# Sequence changes across the interface of a two-helix minibinder and a Bacillus McrC family protein

A single tryptophan gives the starting interface its most distinctive landmark: it is the only one on the target that the starting design touched. The target is a McrC family protein from the *Bacillus cereus* group, and the sequence used may be one domain of it. McrC proteins are best known as partners of McrB in bacterial defense against foreign DNA.

Target sequence: MLKLYLERCLGYLELVDVVHFTEKEFKSITFNRQNERFRQAALFAKLIVERATMYSKGRGASSFSFFFQMNMLFEKYIEVALQEAIGNNKIISQHAEKRLLRNKKSGRQNILLKPDFVIDNVIIMDTKWKSATNNGRSSYVQSDIYQVYAYVTAYKEVQRCILLYPKQEGEVIHPVWEVIDTEKTIEMCTVRIDEFPETVRELKGIIKGNSAFLDI

Starting design, a 68-residue minibinder: DDDDDDDDDDENVKKFKRILKKLKKKAKKLYKSFKADGDDDDEDNEDAMLFLELIIGIIDFALDQLDQ

The predicted pose of the binder on its target:
Amino acid sequence: MLKLYLERCLGYLELVDVVHFTEKEFKSITFNRQNERFRQAALFAKLIVERATMYSKGRGASSFSFFFQMNMLFEKYIEVALQEAIGNNKIISQHAEKRLLRNKKSGRQNILLKPDFVIDNVIIMDTKWKSATNNGRSSYVQSDIYQVYAYVTAYKEVQRCILLYPKQEGEVIHPVWEVIDTEKTIEMCTVRIDEFPETVRELKGIIKGNSAFLDI
Amino acid sequence: DDDDDDDDDDENVKKFKRILKKLKKKAKKLYKSFKADGDDDDEDNEDAMLFLELIIGIIDFALDQLDQ
């Protein structure tokens, strides 16, 4: 029962002048070449704040588990942070052309693989909008592991595959696995998301790996 | 009513930045309110805090880029 949670959220709304960025407020802004690229991000931010407010007011109409694709928003945020961290020319987003299977009868290739990012042809990074911890321990979903295993096997030049999660409070050591009978790795990493320069800084470290002790 | 000079784009960006700063401030206050009530493992509360963290980060990115 979330009645108590709703009552607490209502109390918090008195501390926040609830943002109903109406269509009127957005329509009063003329988007130009300086701010147009942020229109989509601002719209998403508005919808999420409104959704959180609606969750605290009326659970019967909707749950906080909404259909908005937070995974896509997180992926986009990491994309711009990666571009800042290592430059645009090293990152390929969602344009992978590799397929996992070939139909034996027709010869047609099937099951298109779409890793979120391919970096310098040697790193795959796949973002996961979910917790990487449970009860103070590293926690993963096996199907996510199978997905990135398919990437590592299909992308012959890739040496590292990184599952990237948003960072949550508490220090937890996350595994780095070696794919059996290979030198390729699958890693779980977390990244801070609430301050863009810190996100960029942490991504630089993640991509570099053991940056303090490796000479690349 | 706006003037028809070259400042219209700059003024629209300043207005947009003001809205983003206001949205960031409200998101931070709401986040703090959820965190202050965080003496239990409410999964919905943790989800709301995480969503707000991402939104704050996205606004921060936009503000940083608009300052260039």
């Amino acid at each position: 029962m979330l009645k108590l949670y709703l009552e607490r959220c209502l109390g918090y709304l008195e501390l926040v002048d609830v943002v109903h960025f109406t269509e009127k407020e957005f329509k009063s802004i003329t988007f130009n070449r300086q701010n147009e690229r942020f229109r989509q991000a601002a719209l998403f931010a508005k919808l999420i704040v409104e959704r959180a407010t609606m969750y605290s007011k009326g659970r019967g109409a909707s749950s906080f588990s909404f259909f908005f694709q937070m995974n896509m928003l997180f992926e986009k945020y990491i994309e711009v942070a990666l571009q800042e961290a290592i430059g645009n020319n090293k990152i390929i987003s969602q344009h992978a052309e590799k397929r996992l299977l070939r139909n034996k009868k027709s010869g047609r290739q099937n099951i298109l693989l779409k890793p979120d990012f391919v970096i310098d042809n040697v790193i795959i990074m796949d973002t996961k909008w979910k917790s990487a911890t449970n009860n103070g321990r590293s926690s993963y979903v096996q199907s996510d592991i199978y997905q990135v295993y398919a990437y590592v096997t299909a992308y012959k030049e890739v040496q590292r595959c990184i599952l990237l999660y948003p960072k949550q409070e508490g220090e937890v050591i996350h595994p780095v696995w070696e794919v059996i009978d290979t030198e390729k790795t699958i890693e779980m990493c977390t990244v801070r998301i609430d301050e863009f320069p810190e996100t960029v800084r942490e991504l630089k470290g993640i991509i570099k790996g053991n940056s303090a002790f490796l000479d690349i | 009513d706006d003037d028809d000079d070259d400042d219209d784009d700059d003024e629209n960006v300043k207005k947009f930045k003001r809205i983003l700063k206001k949205l960031k401030k409200k998101a931070k206050k709401l986040y703090k309110s959820f965190k202050a009530d965080g003496d239990d493992d409410d999964e919905d509360n943790e989800d709301a805090m995480l969503f707000l963290e991402l939104i704050i980060g996205i606004i921060d990115f936009a503000l940083d880029q608009l300052d260039q």

That tryptophan, Trp129, lay against Leu50 and Leu54 in the binder's second helix. Leu54 also reached the target's Leu73, Phe74 and Tyr77, while the binder's first helix ran past target residues that included Phe21, Ile29 and Ala42. Structures and outcomes alike were computed, not measured: the effect of each mutation was inferred from how a structure prediction model scored the interface.

## The two helices and the loop between them

Step 1 combined N12F, K35E and L50F in the starting design. Asn12, in helix 1, made only slight contact with the target's Ile29. Lys35, near the end of the same helix, formed a salt bridge with the target's Glu169, and Leu50 in helix 2 rested on Trp129 and Pro166. With all three mutations applied, contact with the target was predicted to weaken greatly, so the starting design remained the current lead. The model gave no placement sure enough for new contacts to be read. K35E set a negative charge where a positive one had met Glu169, which may have contributed, but the step could not separate the three.

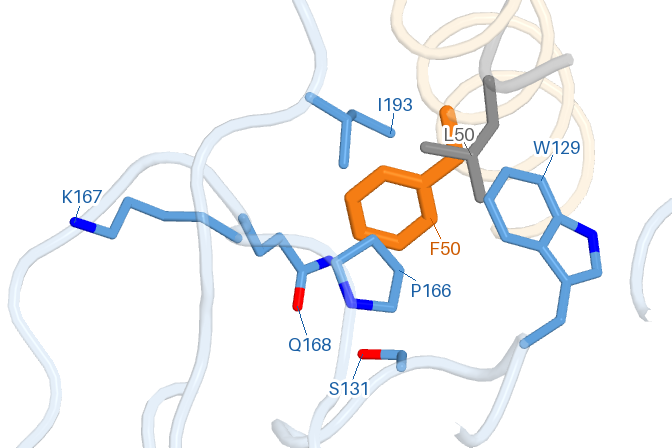
Close-up of L50F, with the old side chain in gray, the new one in orange and the target's Trp129, Ser131, Pro166, Lys167, Gln168 and Ile193 in blue. The close-ups each come from a single predicted structure, whose polar contacts are dashed; a bond that most other predictions lack is treated as absent in the text.

Step 2 combined K15N, D40N and D44S, again in the starting design. Lys15 in helix 1 and Asp40 in the loop had no steady contact with the target, while Asp44, early in helix 2, lay against the target's Leu2. Summed up in a word, the predicted effect was neutral, and the current lead was kept. None of the three new residues held a steady target contact. The small change probably reflects how little these side chains contributed in that pose.

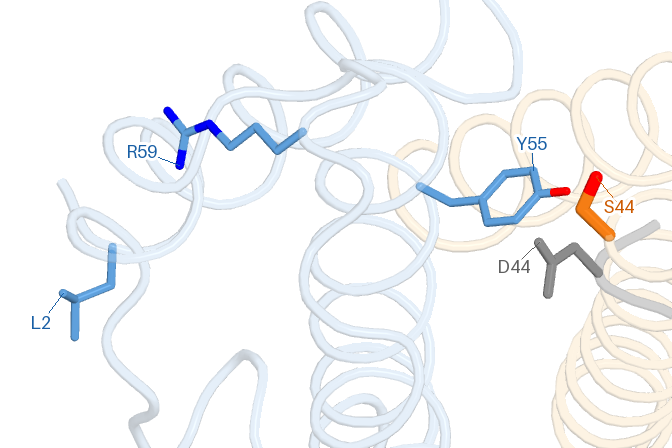
Close-up of D44S, with the target's Leu2, Tyr55 and Arg59 drawn.

## Helix 1 against Phe26, Ile29 and Val49

Step 3 made I19F in the middle of helix 1, where Ile19 touched the target's Phe21. Following this mutation, the binder was predicted to bind the target more tightly than the starting design, and it became the current lead. The pose shifted, and Phe19 met the target's Glu25, Phe26 and Ile29. Elsewhere, binder Lys15 gained contact with Ser28 and Lys22 with Phe21, while Phe34 lost Tyr5 and Phe51 lost Phe66. A nonpolar side chain probably suits Phe26 and Ile29, though the new pose may have mattered as much as the residue itself.

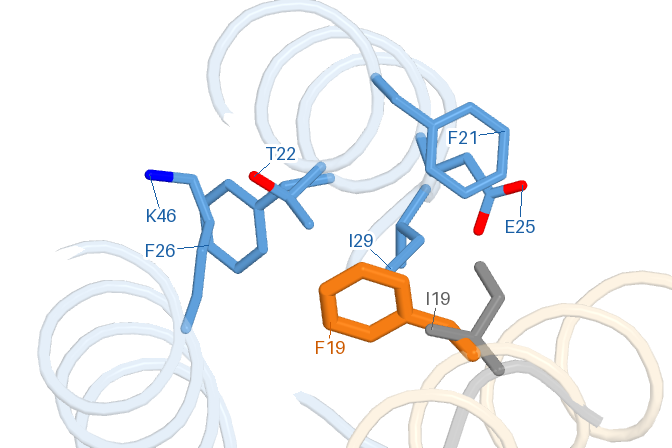
Close-up of I19F, with the target's Phe21, Thr22, Glu25, Phe26, Ile29 and Lys46 drawn.

Step 4 made L23M, one helical turn further along. Leu23 was in contact with the target's Ala45, Lys46 and Val49. When the mutation was applied, contact with the target was predicted to weaken, and the lead carrying Phe19 was retained. The pose moved again, leaving Met23 with only marginal contact with the target's Leu13 and Leu15. Phe19 also lost Glu25, and Lys15 lost Ser28. Both leucine and methionine are nonpolar, so the side chain's character alone does not explain why the pose moved.

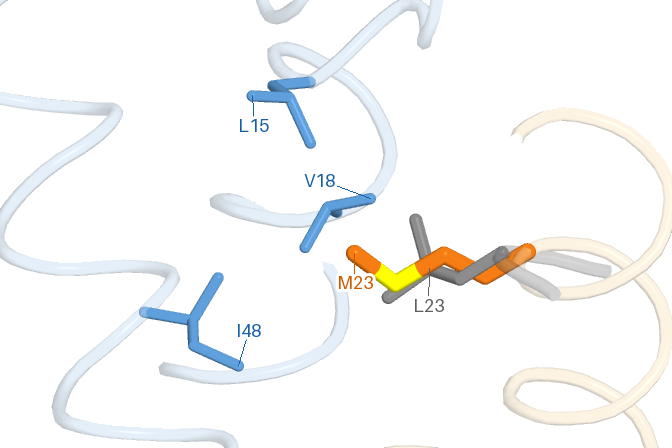
Close-up of L23M, the old binder laid onto the new pose, with the target's Leu15, Val18 and Ile48 drawn.

Step 5 combined F19V, I56A and Q65D. Phe19 touched the target's Glu25, Phe26 and Ile29. In helix 2, Ile56 only grazed Asp194, while Gln65, near the binder's end, hydrogen-bonded to Arg37 and lay against Phe38. In a word, the combination was predicted to be better, and all three mutations were carried forward in a new current lead. Val19 kept Phe26 and Ile29, Ala56 had no steady target contact, and Asp65 formed a salt bridge with Arg37 while keeping Phe38. Contacts with Glu169, Pro166 and Ile193 were lost elsewhere. The opposite charges of Asp65 and Arg37 may have helped, but the gain belongs to the set, not to any one member.

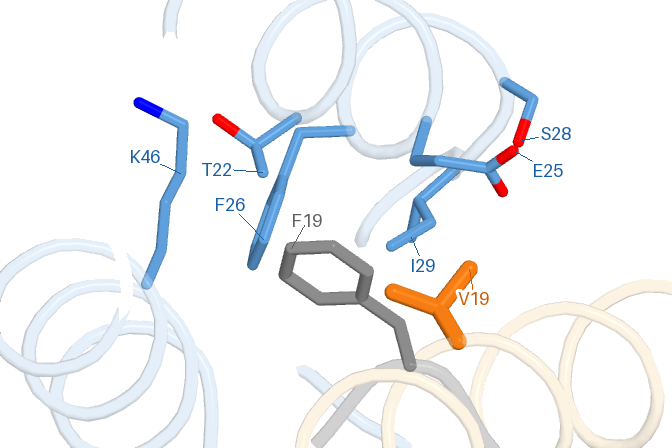
Close-up of F19V, with the target's Thr22, Glu25, Phe26, Ser28, Ile29 and Lys46 drawn.

## The length of helix 1

Step 6 made F34I toward the end of helix 1. In the current lead, Phe34 lay against the target's Ala52, Tyr55, Ser56 and Arg59. Following this mutation, the binder was predicted to bind the target much less tightly, so Phe34 stayed. Ile34 kept only a faint contact with Ser56, and the pose shifted. New salt bridges from binder Lys28 to Asp194 and Glu195, and from Lys35 to Glu169, did not offset the loss. Isoleucine is smaller than phenylalanine and has no aromatic ring, which probably left this part of the target poorly covered.

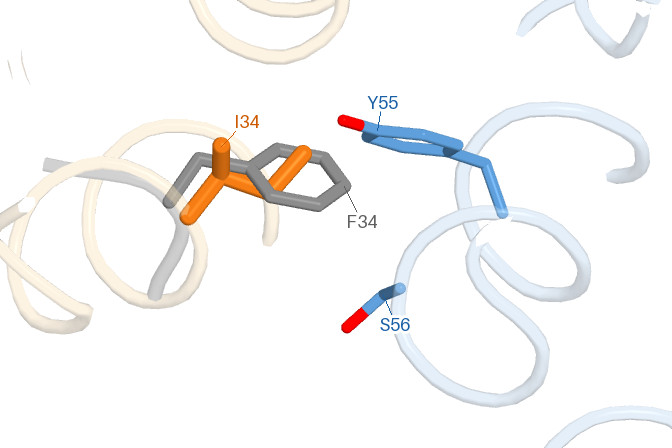
Close-up of F34I, the old binder laid onto the new pose, with the target's Tyr55 and Ser56 drawn.

Step 7 made L20A in helix 1, where Leu20 touched the target's Ala42. When it was applied, contact with the target was predicted to weaken greatly, and the current lead was unchanged. The placement was too uncertain to give any contacts for Ala20. The loss of nonpolar bulk is a plausible cause, although one contact with Ala42 seems a small basis for so large an effect.

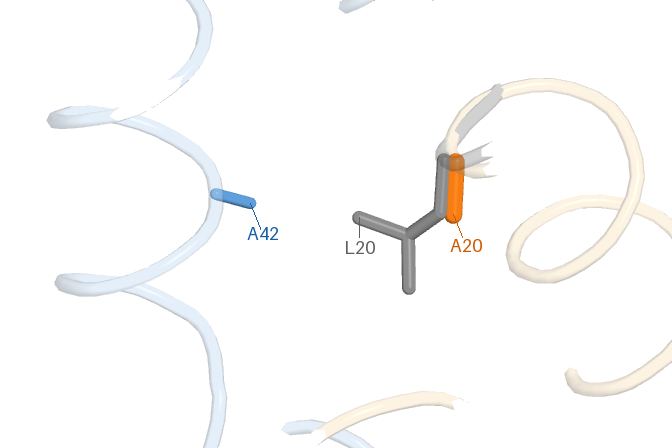
Close-up of L20A, the variant laid onto the earlier design's pose, with the target's Ala42 drawn.

Step 8 made K26I, also in helix 1. Lys26 touched the target's Val49 with its side chain. In a word, the mutation was predicted to be better, and it joined Val19, Ala56 and Asp65 in a new current lead. Ile26 kept Val49 and added the target's Phe21. Binder Lys15 gained a hydrogen bond to the backbone of Ser28, and Asp44 and Asp47 reached Phe64, although Lys22 lost its salt bridge with Glu25. A nonpolar side chain probably suits Val49 and Phe21 better than a charged one.

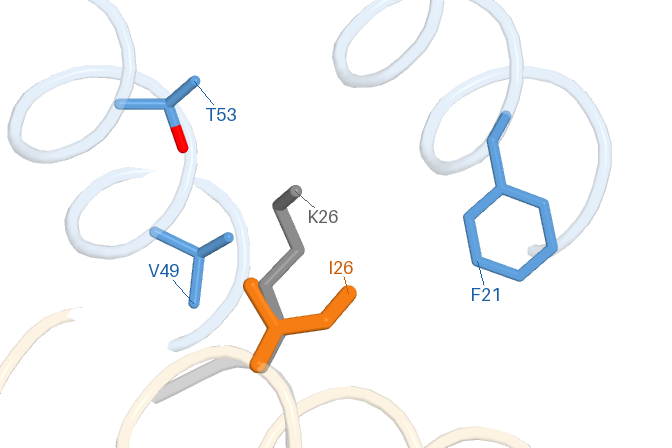
Close-up of K26I, with the target's Phe21, Val49 and Thr53 drawn.

Step 9 made E11P near the start of helix 1. Glu11 had no steady contact with the target. Following this mutation, the binder was predicted to bind the target much less tightly, and Glu11 was kept. No reliable placement emerged, so Pro11 had no contacts to report. Since the original residue was not part of the interface, the likelier cause lies in the binder itself: proline fits poorly within a helix.

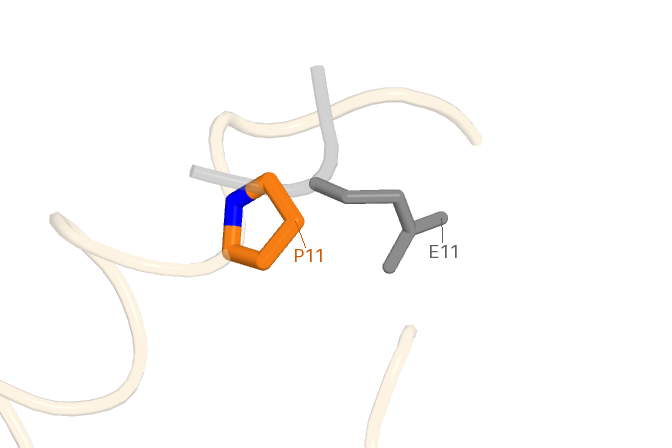
Close-up of E11P, with no target residue near enough to be drawn.

## The Ser28 edge and the aromatic side of helix 2

Step 10 made K15I in helix 1. In the current lead, unlike the starting design, Lys15 was engaged: its side chain hydrogen-bonded to both the backbone and the side chain of the target's Ser28. When the mutation was applied, contact with the target was predicted to weaken greatly, and Lys15 remained. The model was not sure enough of the complex to define contacts for Ile15. Isoleucine lacks lysine's charge and length, which probably cost the link to Ser28.

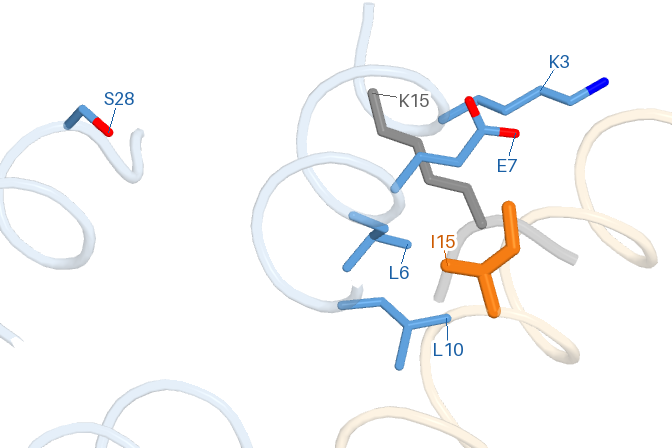
Close-up of K15I, with the target's Lys3, Leu6, Glu7, Leu10 and Ser28 drawn.

Step 11 made F61M in helix 2, where Phe61 touched the target's Phe38, Glu84 and Phe196. In a word, the mutation was predicted to be worse, and by a wide margin, so the current lead stood. Met61 kept Phe196 and gained Tyr77 and Val80, but lost Phe38 and Glu84. The pose shifted, and Lys15 lost its contact with Ser28. Methionine has no aromatic ring, which may matter beside Phe38 and Phe196, but the damage extended well beyond this position.

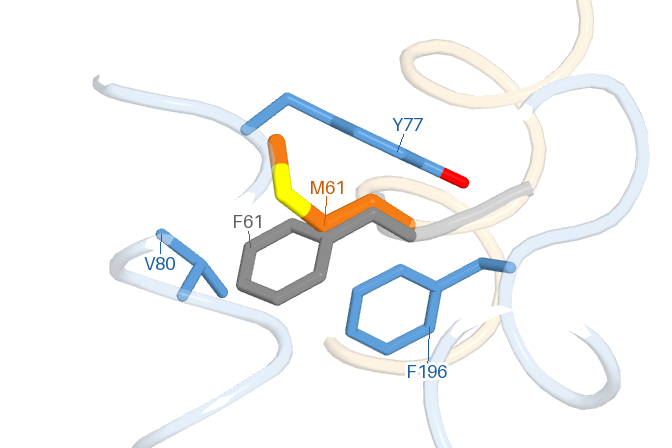
Close-up of F61M, the old binder laid onto the new pose, with the target's Tyr77, Val80 and Phe196 drawn.

Step 12 made L54I in helix 2. Leu54 now touched the target's Tyr77 and Asp194, having left Trp129. Following this mutation, the binder was predicted to bind the target about as tightly as the current lead, which was therefore kept. Ile54 held Tyr77 and exchanged Asp194 for Ile193. Leucine and isoleucine are both nonpolar and equal in size, which probably explains the small effect.

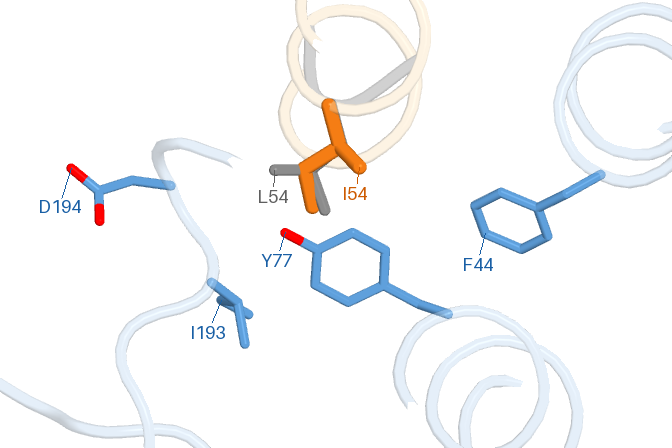
Close-up of L54I, with the target's Phe44, Tyr77, Ile193 and Asp194 drawn.

## Helix 1 beside Phe21, Thr30 and Ala42

Step 13 made K22Q in helix 1, where Lys22 lay against the target's Phe21. When it was applied, contact with the target was predicted to weaken greatly, and Lys22 stayed. Gln22 still touched Phe21, but the pose shifted: Lys15 lost its hydrogen bond to the Ser28 backbone, Leu20 lost Ala42 and Leu23 lost Phe26. The contacts at position 22 do not explain so large a change.

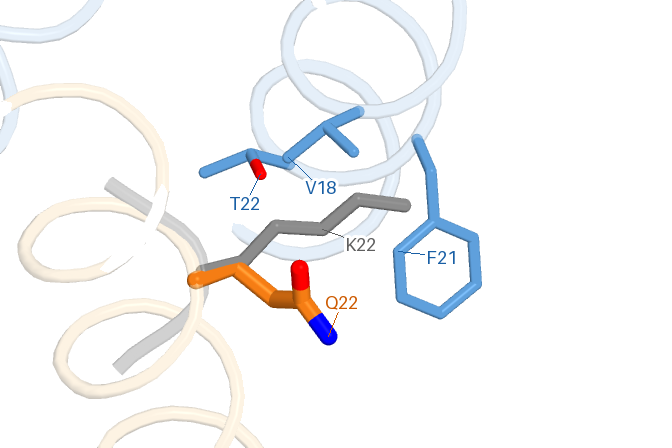
Close-up of K22Q, the old binder laid onto the new pose, with the target's Val18, Phe21 and Thr22 drawn.

Step 14 made N12D near the start of helix 1. Asn12 was now well engaged, its side chain hydrogen-bonding to the backbone of the target's Thr30. In a word, the mutation was predicted to be worse, again by a wide margin, and the current lead held. Asp12 had only a glancing contact with Asn35. In the shifted pose, Lys15 lost Ser28 and Val19 lost Ile29. Aspartate is close to asparagine in size but negatively charged, so the added charge is the likelier problem.

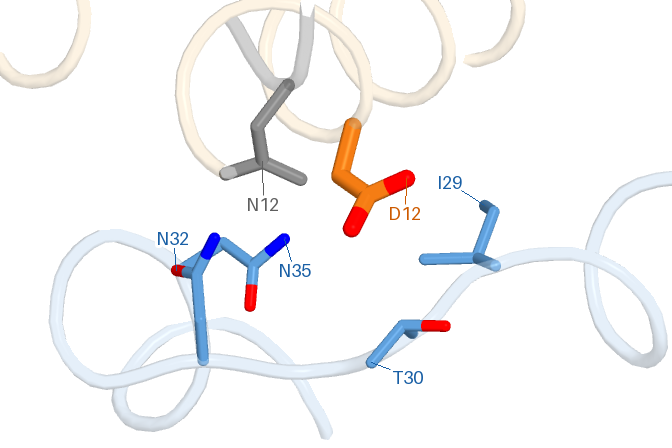
Close-up of N12D, with the target's Ile29, Thr30, Asn32 and Asn35 drawn.

Step 15 combined K15I, K22Q and F61M. The original residues held Ser28, Phe21, and the group of Phe38, Glu84 and Phe196, respectively. Following these mutations, the binder was predicted to bind the target much less tightly, and none was carried forward. The complex was again too uncertain for contacts to be assigned. Each mutation had been predicted to be much worse alone, and the combination gave no sign that one compensated for another.

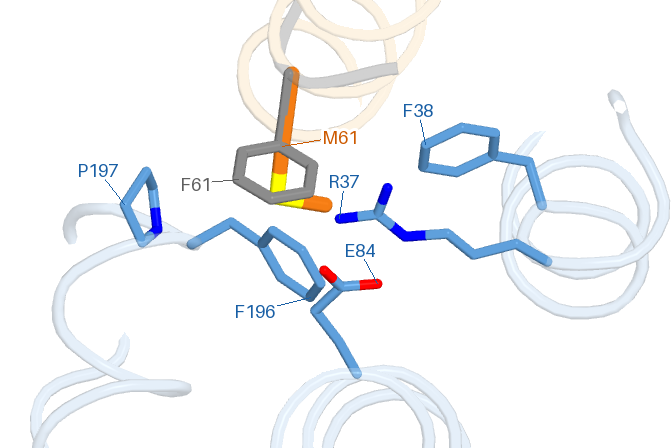
Close-up of F61M, the variant laid onto the earlier design's pose, with the target's Arg37, Phe38, Glu84, Phe196 and Pro197 drawn.

Step 16 made K15T, returning to the lysine that held Ser28. When it was applied, contact with the target was predicted to weaken greatly, and the current lead was kept. No dependable contacts could be read for Thr15. Threonine is polar, unlike isoleucine, but it too is short and uncharged, so polarity alone was probably not enough here.

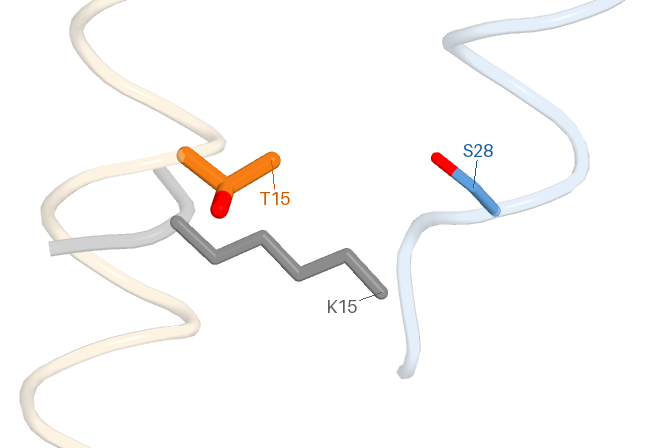
Close-up of K15T, with the target's Ser28 drawn.

Step 17 made L20Q, at the leucine that touched Ala42. In a word, the mutation was predicted to be much worse, and Leu20 was retained. The model again offered no secure placement for the new side chain. Glutamine is longer than alanine but polar, so the two replacements share a loss of nonpolar character or bulk at this position.

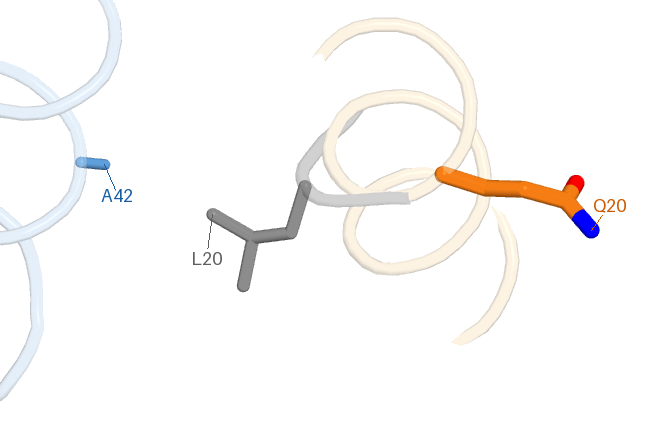
Close-up of L20Q, the variant laid onto the earlier design's pose, with the target's Ala42 drawn.

## What the predictions favor at this site

The overall best was the lead from step 8, which differs from the starting design by I19V, K26I, I56A and Q65D. Its predicted binding was far stronger than that of the starting design.

Final design: DDDDDDDDDDENVKKFKRVLKKLKKIAKKLYKSFKADGDDDDEDNEDAMLFLELIAGIIDFALDDLDQ

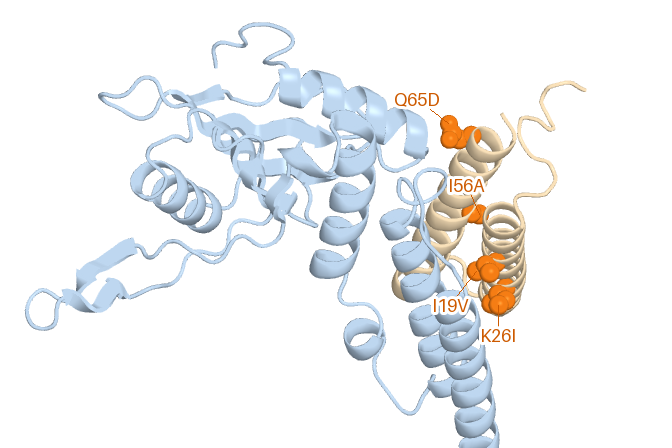
The whole final complex, with the target in pale blue, the binder in pale orange and the side chains that differ from the start as orange spheres.

On helix 1, the predictions favor nonpolar residues facing the target's Phe21, Phe26, Ile29 and Val49. Position 26 gives the clearest case, since isoleucine alone improved on lysine. Position 19 accepted phenylalanine and, alongside two other mutations, valine. Leucine was favored over methionine at 23 and over alanine or glutamine at 20, and phenylalanine over isoleucine at 34, beside Ala52 and Tyr55.

The polar edge was more exacting. Lys15 was favored once it reached Ser28, though replacing it in the starting pose, with two other changes, had little effect. Asn12 was favored over aspartate at Thr30, and Lys22 over glutamine for reasons the contacts leave open.

On helix 2, position 61 favored phenylalanine over methionine near Phe38 and Phe196, while position 54 accepted leucine or isoleucine beside Tyr77. Asp65 pairs sensibly with Arg37, but its benefit was never separated from that of F19V and I56A. Phe16 and Ile58 also cover much of the target in the final model, but neither was varied.

The predictions advise against proline within helix 1, added negative charge at position 12, and short or uncharged replacements for Lys15. The separate effects of K35E and L50F remain unresolved.